# A helical minibinder against a bacterial response regulator

The binder covers a surface of a bacterial response regulator transcription factor where a helix near the N-terminus lies beside a loop and the start of a later helix. Nonpolar side chains fill the middle of this patch, and charged ones line its edges.

Target sequence: MRVLIAEDHSGMRDILKIYLTRLKFIVDEALNGQQAFEMAQQNKYDAMLLDIRLPQKSGFEVITALRCLRNQLPILVISAQGAVEDRVKALNLGADDYLVKDISLPELGARLNRLIRRADGGSKNLLFCNNLTLNMADMTVRRQSKPVNLTKKEFILLSELLRKKNKVVTIEDLMEAAWGEGGDGVLSNKLNVHMRSLRQKVDTGSQKALIKTVRGFGYKITDR

Starting binder, 64 residues: SEEEEVDLFVEVLEKQTGYNPRAIKILKTKKFRNIIREVIKDGKKNPLIVMQVTMTALQELLQQ

In silico complex, binder last:
Amino acid sequence: MRVLIAEDHSGMRDILKIYLTRLKFIVDEALNGQQAFEMAQQNKYDAMLLDIRLPQKSGFEVITALRCLRNQLPILVISAQGAVEDRVKALNLGADDYLVKDISLPELGARLNRLIRRADGGSKNLLFCNNLTLNMADMTVRRQSKPVNLTKKEFILLSELLRKKNKVVTIEDLMEAAWGEGGDGVLSNKLNVHMRSLRQKVDTGSQKALIKTVRGFGYKITDR
Amino acid sequence: SEEEEVDLFVEVLEKQTGYNPRAIKILKTKKFRNIIREVIKDGKKNPLIVMQVTMTALQELLQQ
Repeated sequence: MRVLIAEDHSGMRDILKIYLTRLKFIVDEALNGQQAFEMAQQNKYDAMLLDIRLPQKSGFEVITALRCLRNQLPILVISAQGAVEDRVKALNLGADDYLVKDISLPELGARLNRLIRRADGGSKNLLFCNNLTLNMADMTVRRQSKPVNLTKKEFILLSELLRKKNKVVTIEDLMEAAWGEGGDGVLSNKLNVHMRSLRQKVDTGSQKALIKTVRGFGYKITDR
Repeated sequence: SEEEEVDLFVEVLEKQTGYNPRAIKILKTKKFRNIIREVIKDGKKNPLIVMQVTMTALQELLQQ
């Protein structure tokens, strides 16, 4: 796989290049935004790591220019500062992910690989049970083709159930997925509240109930 | 692993010094590898900070 690094700080650029080369990427480098734009147009890359703070053409201008030309190159923005405004602006212009440079290299590598994989296929992004569908790419849920508005926690819980369709997902696994290892101390009560809310949204009306409680073990989603 | 991360920063520091032969000799010592290891263990997740702190240590040794 071939990636472009657009970063003008030589130390950071070398760190990224050496790390990604060890992960078996072919790595090209751009020192400014104009070079990054030209290289992204002239070459075929699987992704670009793009610093917002670049000379000659800012990272925002690079994103805008590429998307105006309908270039769909996956773009992972990296930034020294985590200003909410910069994150929102980058994503609205068409960046695929945004990270602060204060992040571990293994996490950066994992996010880069995920971003490349997502650009490759939409079919793995669609999870379903009966007429319930979850789209991981746009974070939407539909029941009988009608949108279902879920909270972030409800979406995570539903995605875990759908990944293990027809199998029991344990209380421990659901708590880890939605709240992480070592989450707050109100475990089963918190899960039960969110699962009740999720059921009310998914299994409402005359629809066939898909979410089942497996008492003492967890939950499953099934159409049987 | 920790040793893979130490190896990564050794390679970064070699490149950042322009592959200076005196710097390479220092970077191959057990003593300097332990310096890198301790900076990594200090809980720094920011690789740029790790590189900057270890580069400062390397430059001090090069000036001796």

The structures and all effects on binding come from a prediction model and are presumably reasonable guesses, but none is a measured result.

At the start, the binder's helix 1 lays Leu8 and Val12 against target Ile15, Ile18, Tyr19 and Leu105, while its polar side chains reach target Asp14 and Arg22. From helix 4, binder Pro47, Leu48 and Met51 cover target Gly11, Met12, Ile15 and Leu105. Each variant is built on and compared with the baseline, the best design up to that point.

## Helix 1 and the start of helix 4

With E4D/D7Y/V12W, the modelled interface deteriorates sharply. In the baseline, binder Glu4 and Asp7 make backbone hydrogen bonds with target Arg22, and binder Val12 sits against target Ile15 and Ile18. The variant has no reliable pose, so its contacts cannot be read. Tryptophan may be too large for the valine's place, but the mutations are not tested separately.

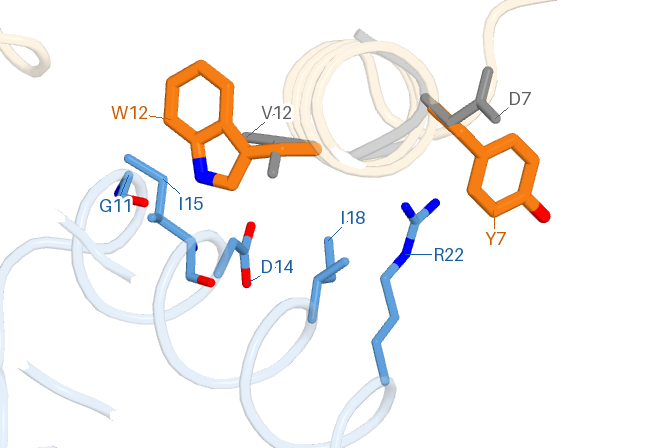
V12W and D7Y laid onto the earlier design's pose near target Ile15, Ile18 and Arg22, with old side chains gray, new ones orange and target residues blue. Each close-up shows one of several predicted models, with close polar atoms joined by dashes; the text counts only contacts that most of the models share.

L48V is predicted to bind more weakly. Binder position 48 touches target Met12 as either leucine or valine, so the contacts alone do not explain the loss. Valine is shorter and less favorable in a helix, and either property could matter.

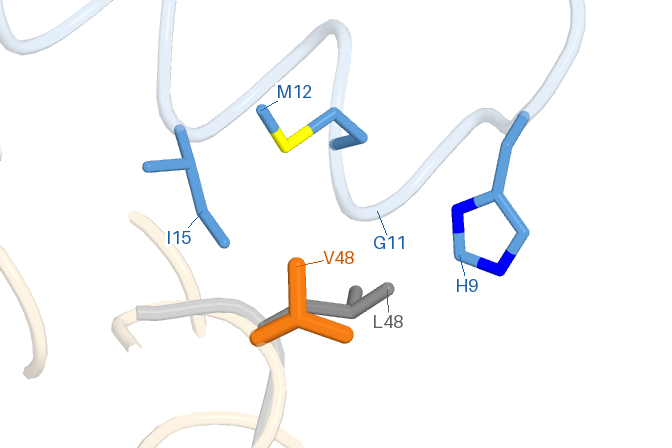
L48V beside target His9, Gly11, Met12 and Ile15.

L8V/K44P improves the modelled interface and becomes the baseline. Binder Val8 keeps leucine's contact with target Tyr19 but gives up Leu105, which binder Phe9 now meets. Binder Glu5 reaches target Pro106, the backbone hydrogen bonds to target Arg22 disappear, and binder Lys15 no longer lies close to the like charge of target Lys17. This suggests that helix 1 settles differently. Binder position 44 has no lasting target contact before or after, though proline might stiffen its loop, so either mutation could be responsible.

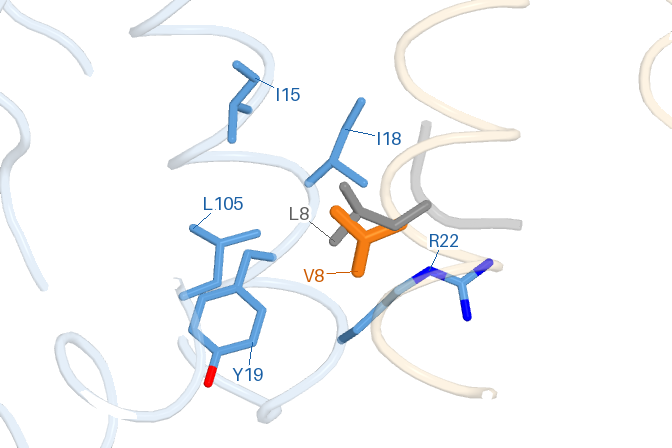
L8V among target Ile18, Tyr19, Arg22 and Leu105.

## Around target Gly11 and Asp14

The Q16F/L48Q variant is predicted to bind much more weakly. Binder Gln16 hydrogen-bonds to target Asp14, whereas phenylalanine finds no steady partner. Binder Leu48, which in this baseline rests on target His9 and Gly11, becomes a glutamine that touches Met12 and hydrogen-bonds to His9 and Lys101. The new bonds apparently do not make up for what is lost.

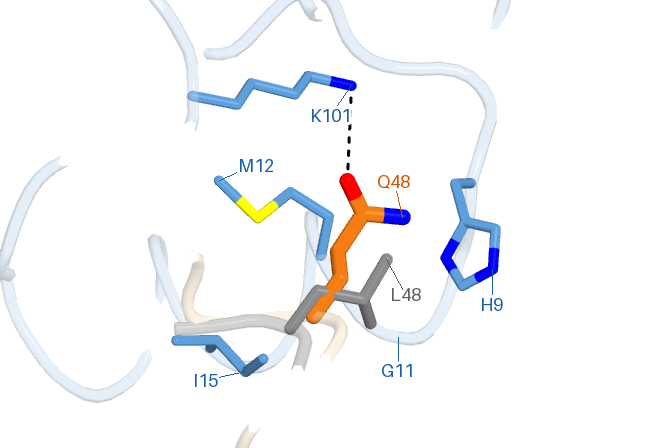
L48Q with target His9, Gly11, Met12 and Lys101.

M51L leaves the modelled interface about as good as before and is not kept. Leucine covers target Gly11 and Ile15 just as methionine does, and binder Val12 adds a contact with target Asp14. Either flexible nonpolar side chain seems to serve here.

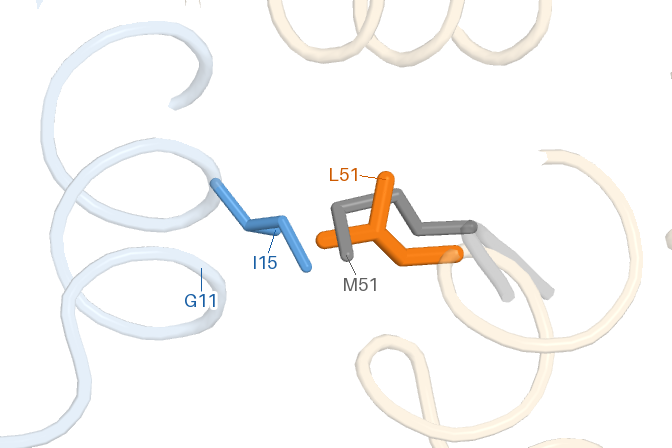
M51L next to target Gly11 and Ile15.

For Q16R the prediction is tighter binding, and the mutation is carried forward. The glutamine's hydrogen bond to target Asp14 gives way to a salt bridge, and the longer arginine also lies against target Gly11. A positive charge beside the aspartate is the likely source of the gain.

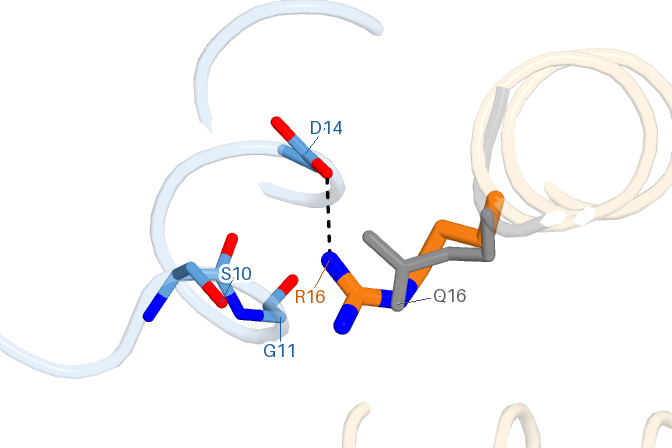
Q16R near target Ser10, Gly11 and Asp14.

## Helix 2, the loop and the charged edge

K28Q makes no appreciable difference to predicted binding, so the baseline stands. Neither lysine nor glutamine at this position in the binder's helix 2 keeps contact with the target, which fits the result.

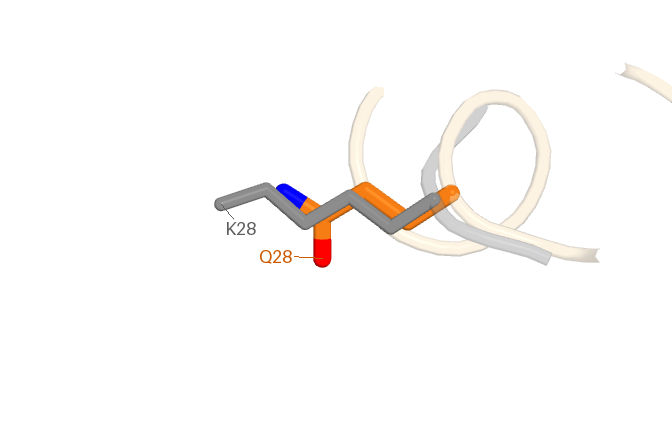
K28Q, with no target residue close enough to be drawn.

The modelled interface deteriorates greatly with V12I/K45R. Binder residue 12 trades target Ile15 for Asp14 while holding on to Ile18. In the binder's loop, Lys45 touches target Asp102 and Ile103, but arginine touches only Asp102. Binder Arg16 also leaves target Gly11. Both substitutions are conservative, yet each position loses a nonpolar partner, and the cost cannot be divided between them.

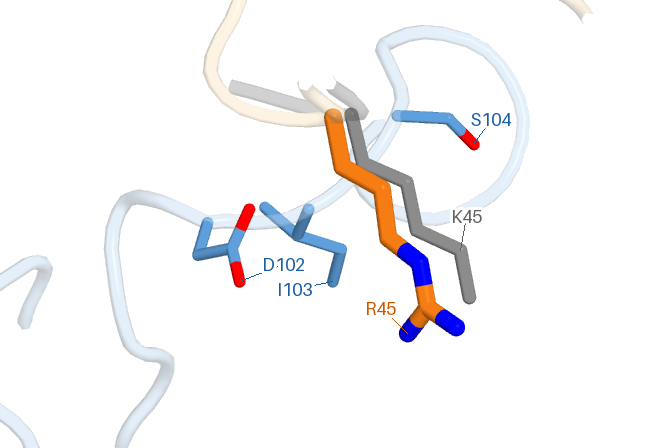
K45R beside target Asp102, Ile103 and Ser104.

K15E on its own is predicted to weaken binding severely. Binder Lys15 lies against target Asp14 and forms a salt bridge with it, while glutamate puts a negative charge next to that same carboxylate. Binder Phe9 gains target Ile15 and binder Arg16 loses target Gly11, but the switch from attraction to repulsion is the most plausible cause.

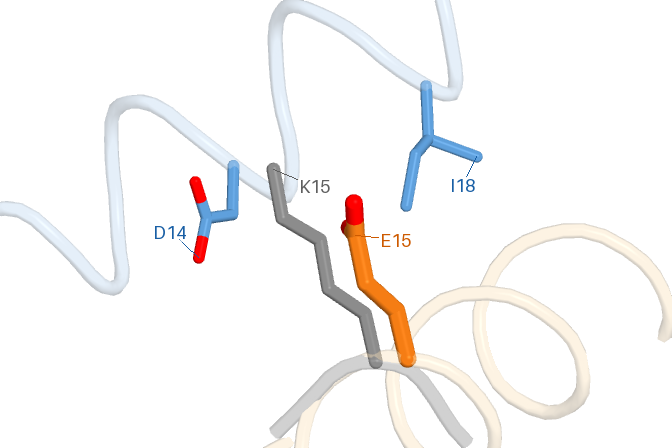
K15E facing target Asp14 and Ile18.

## The patch around target Leu105

E11A/P47N/L48F causes a large deterioration of the modelled interface, and no dependable pose remains. Alanine cannot reproduce binder Glu11's salt bridge with target Arg22. Asparagine puts a polar group where binder Pro47 meets target Ile15 and Leu105, and phenylalanine adds bulk where binder Leu48 meets target His9 and Gly11. Any of these could contribute.

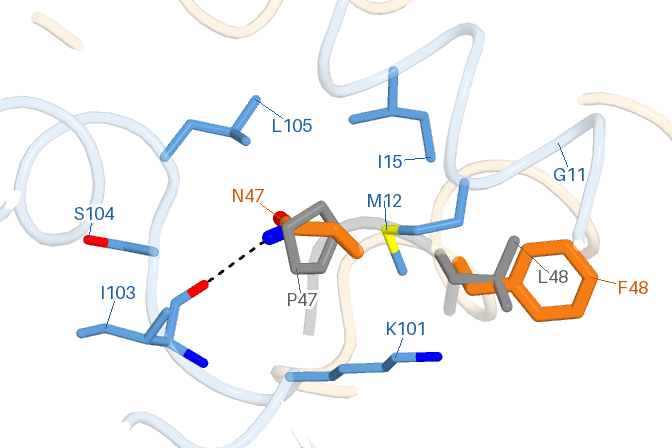
P47N and L48F near target Gly11, Met12, Ile15 and Leu105.

Much weaker binding is predicted for R16M/P47G/A57L, which also cannot be placed on the target with confidence. Methionine lacks the charge that pairs binder Arg16 with target Asp14, and glycine removes the proline ring that covers target Ile15 and Leu105. Binder Ala57 has no steady target contact in the baseline, so any effect of leucine there may be indirect.

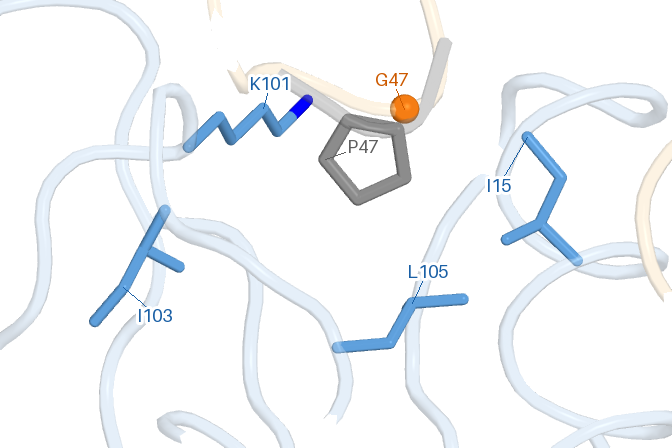
P47G with target Ile15, Lys101, Ile103 and Leu105.

With E5M/F32M/E60K, the modelled interface improves, and this variant takes over as the baseline. Binder Glu5 touches only target Pro106, whereas methionine spreads across Tyr19, Leu105 and Pro106, a nonpolar patch that should suit it better. Binder Lys15 gains target Ile18, binder Arg16 shifts its packing from target Gly11 to Asp14, and binder Asn46 loses target Lys101. Binder positions 32 and 60 remain without steady target contacts. Met5 is therefore the most direct explanation, although no variant isolates it.

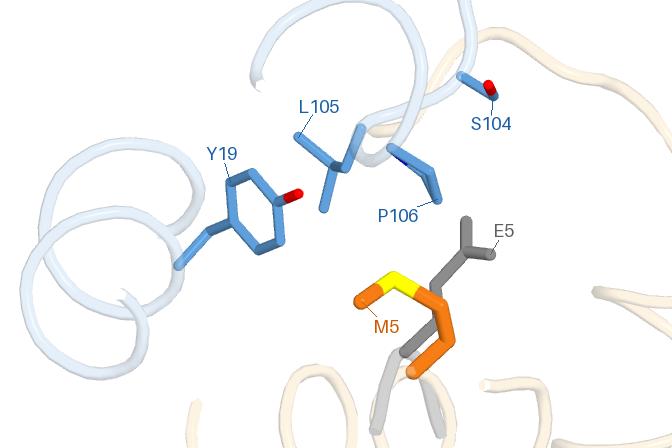
E5M beside target Tyr19, Leu105 and Pro106.

## Side chains facing target Met12 and Ile15

F9Y/E11S/P47Y is predicted to bind far more weakly. Binder Tyr9 keeps phenylalanine's contact with target Leu105, and binder Ser11 still touches target Ile18 but loses the salt bridge to Arg22. Binder Pro47 now covers target Met12, Ile15 and Leu105, and tyrosine extends this to Leu16 and Leu108. Meanwhile, binder Leu48 comes away from target His9 and Gly11. The larger ring may win its contacts by displacing its neighbor, though the lost salt bridge could matter as much.

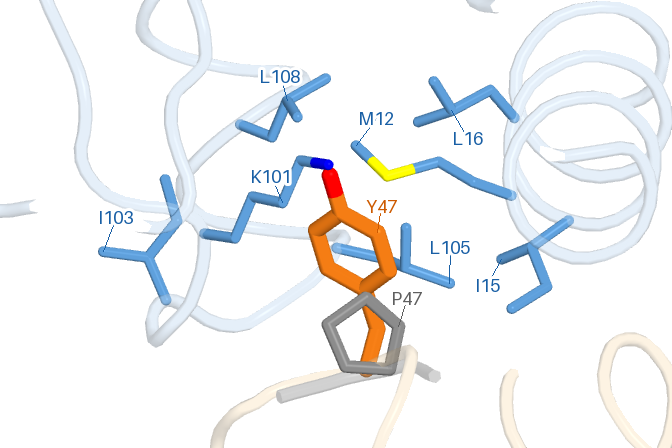
P47Y among target Met12, Ile15, Leu16, Leu105 and Leu108.

Under F9Y/L48G/M51Y, the modelled interface deteriorates markedly. Binder Tyr9 again stays on target Leu105. Binder Gly48 abandons target His9 and Gly11 and only grazes Met12 and Ile15, while binder Tyr51 keeps target Ile15 but loses Gly11. Elsewhere, binder Arg16 and Asn46 pick up target Ser10 and Lys101 respectively, and binder Lys15 loses target Ile18. Uncovering the area around target Gly11 is a plausible reason for the decline.

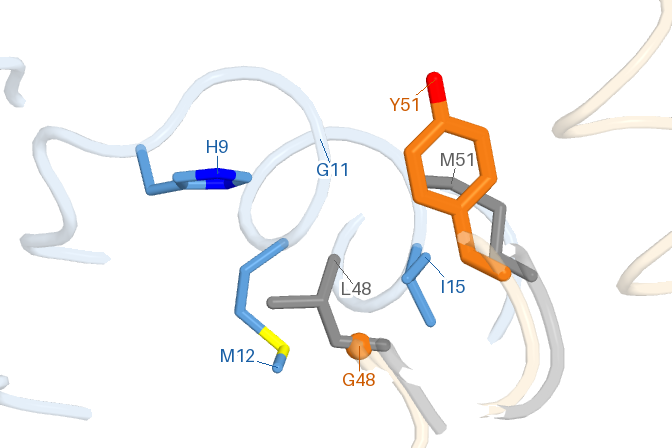
L48G and M51Y over target His9, Gly11, Met12 and Ile15.

Predicted binding is much weaker for V8Y/R16Q/P47F, and no trustworthy pose emerges. Aromatic rings replace binder Val8, which rests on target Tyr19, and binder Pro47, and may crowd both sites. Glutamine at binder position 16 cannot keep the salt bridge to target Asp14. That reverses an earlier gain, but the share of each mutation is unknown.

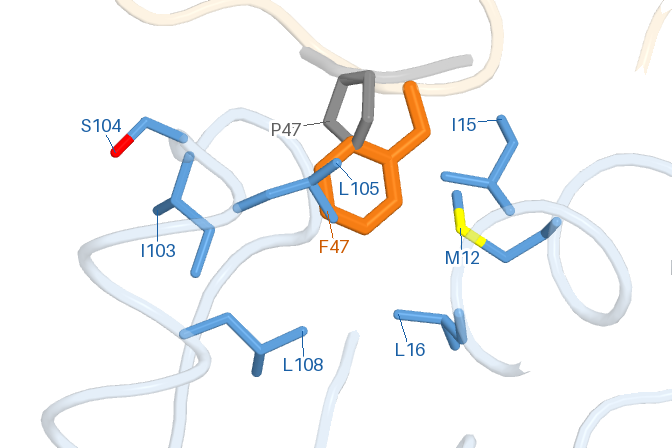
P47F near target Met12, Ile15, Leu16, Leu105 and Leu108.

## The interface as a whole

The best design carries E5M/L8V/Q16R/F32M/K44P/E60K. Its modelled interface is confident, and it is predicted to bind far more tightly than the starting binder.

Final sequence: SEEEMVDVFVEVLEKRTGYNPRAIKILKTKKMRNIIREVIKDGPKNPLIVMQVTMTALQKLLQQ

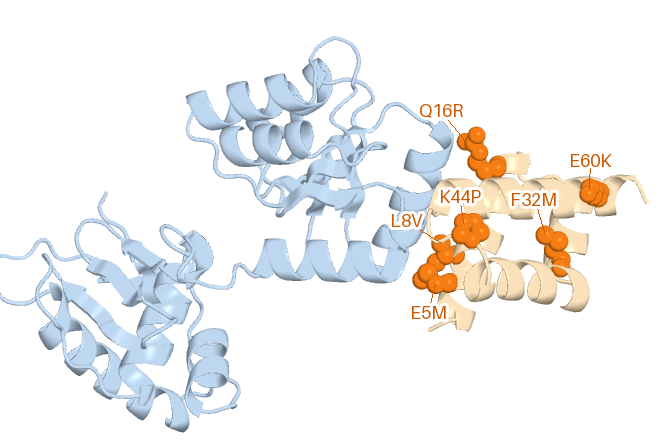
The whole final complex, with the target pale blue, the binder pale orange and side chains that differ from the start as orange spheres.

The predictions favor positive charge at binder positions 15 and 16, where lysine and arginine both pair with target Asp14. Single mutations support each, making this the firmest lesson. At the other edge, binder Glu11 pairs with target Arg22, though it is only ever replaced alongside other mutations.

Between these edges, the predictions favor nonpolar side chains of moderate size. On helix 1, binder Met5, Val8, Phe9 and Val12 cover target Ile15, Ile18, Tyr19, Leu105 and Pro106. On helix 4, binder Pro47 fits against target Met12, Ile15 and Leu105, and binder Leu48 against target His9 and Gly11. Binder position 51 accepts methionine or leucine over target Gly11 and Ile15. In the loop, binder Asn46 holds target Asp102 through packing and a backbone hydrogen bond.

The clearest things to avoid are a negative charge facing target Asp14 and shortening binder Leu48 to valine. Every variant that replaces binder Pro47, or puts an aromatic ring at binder position 8, 12, 48 or 51, is also predicted to bind much more weakly, although each of those carries other mutations too.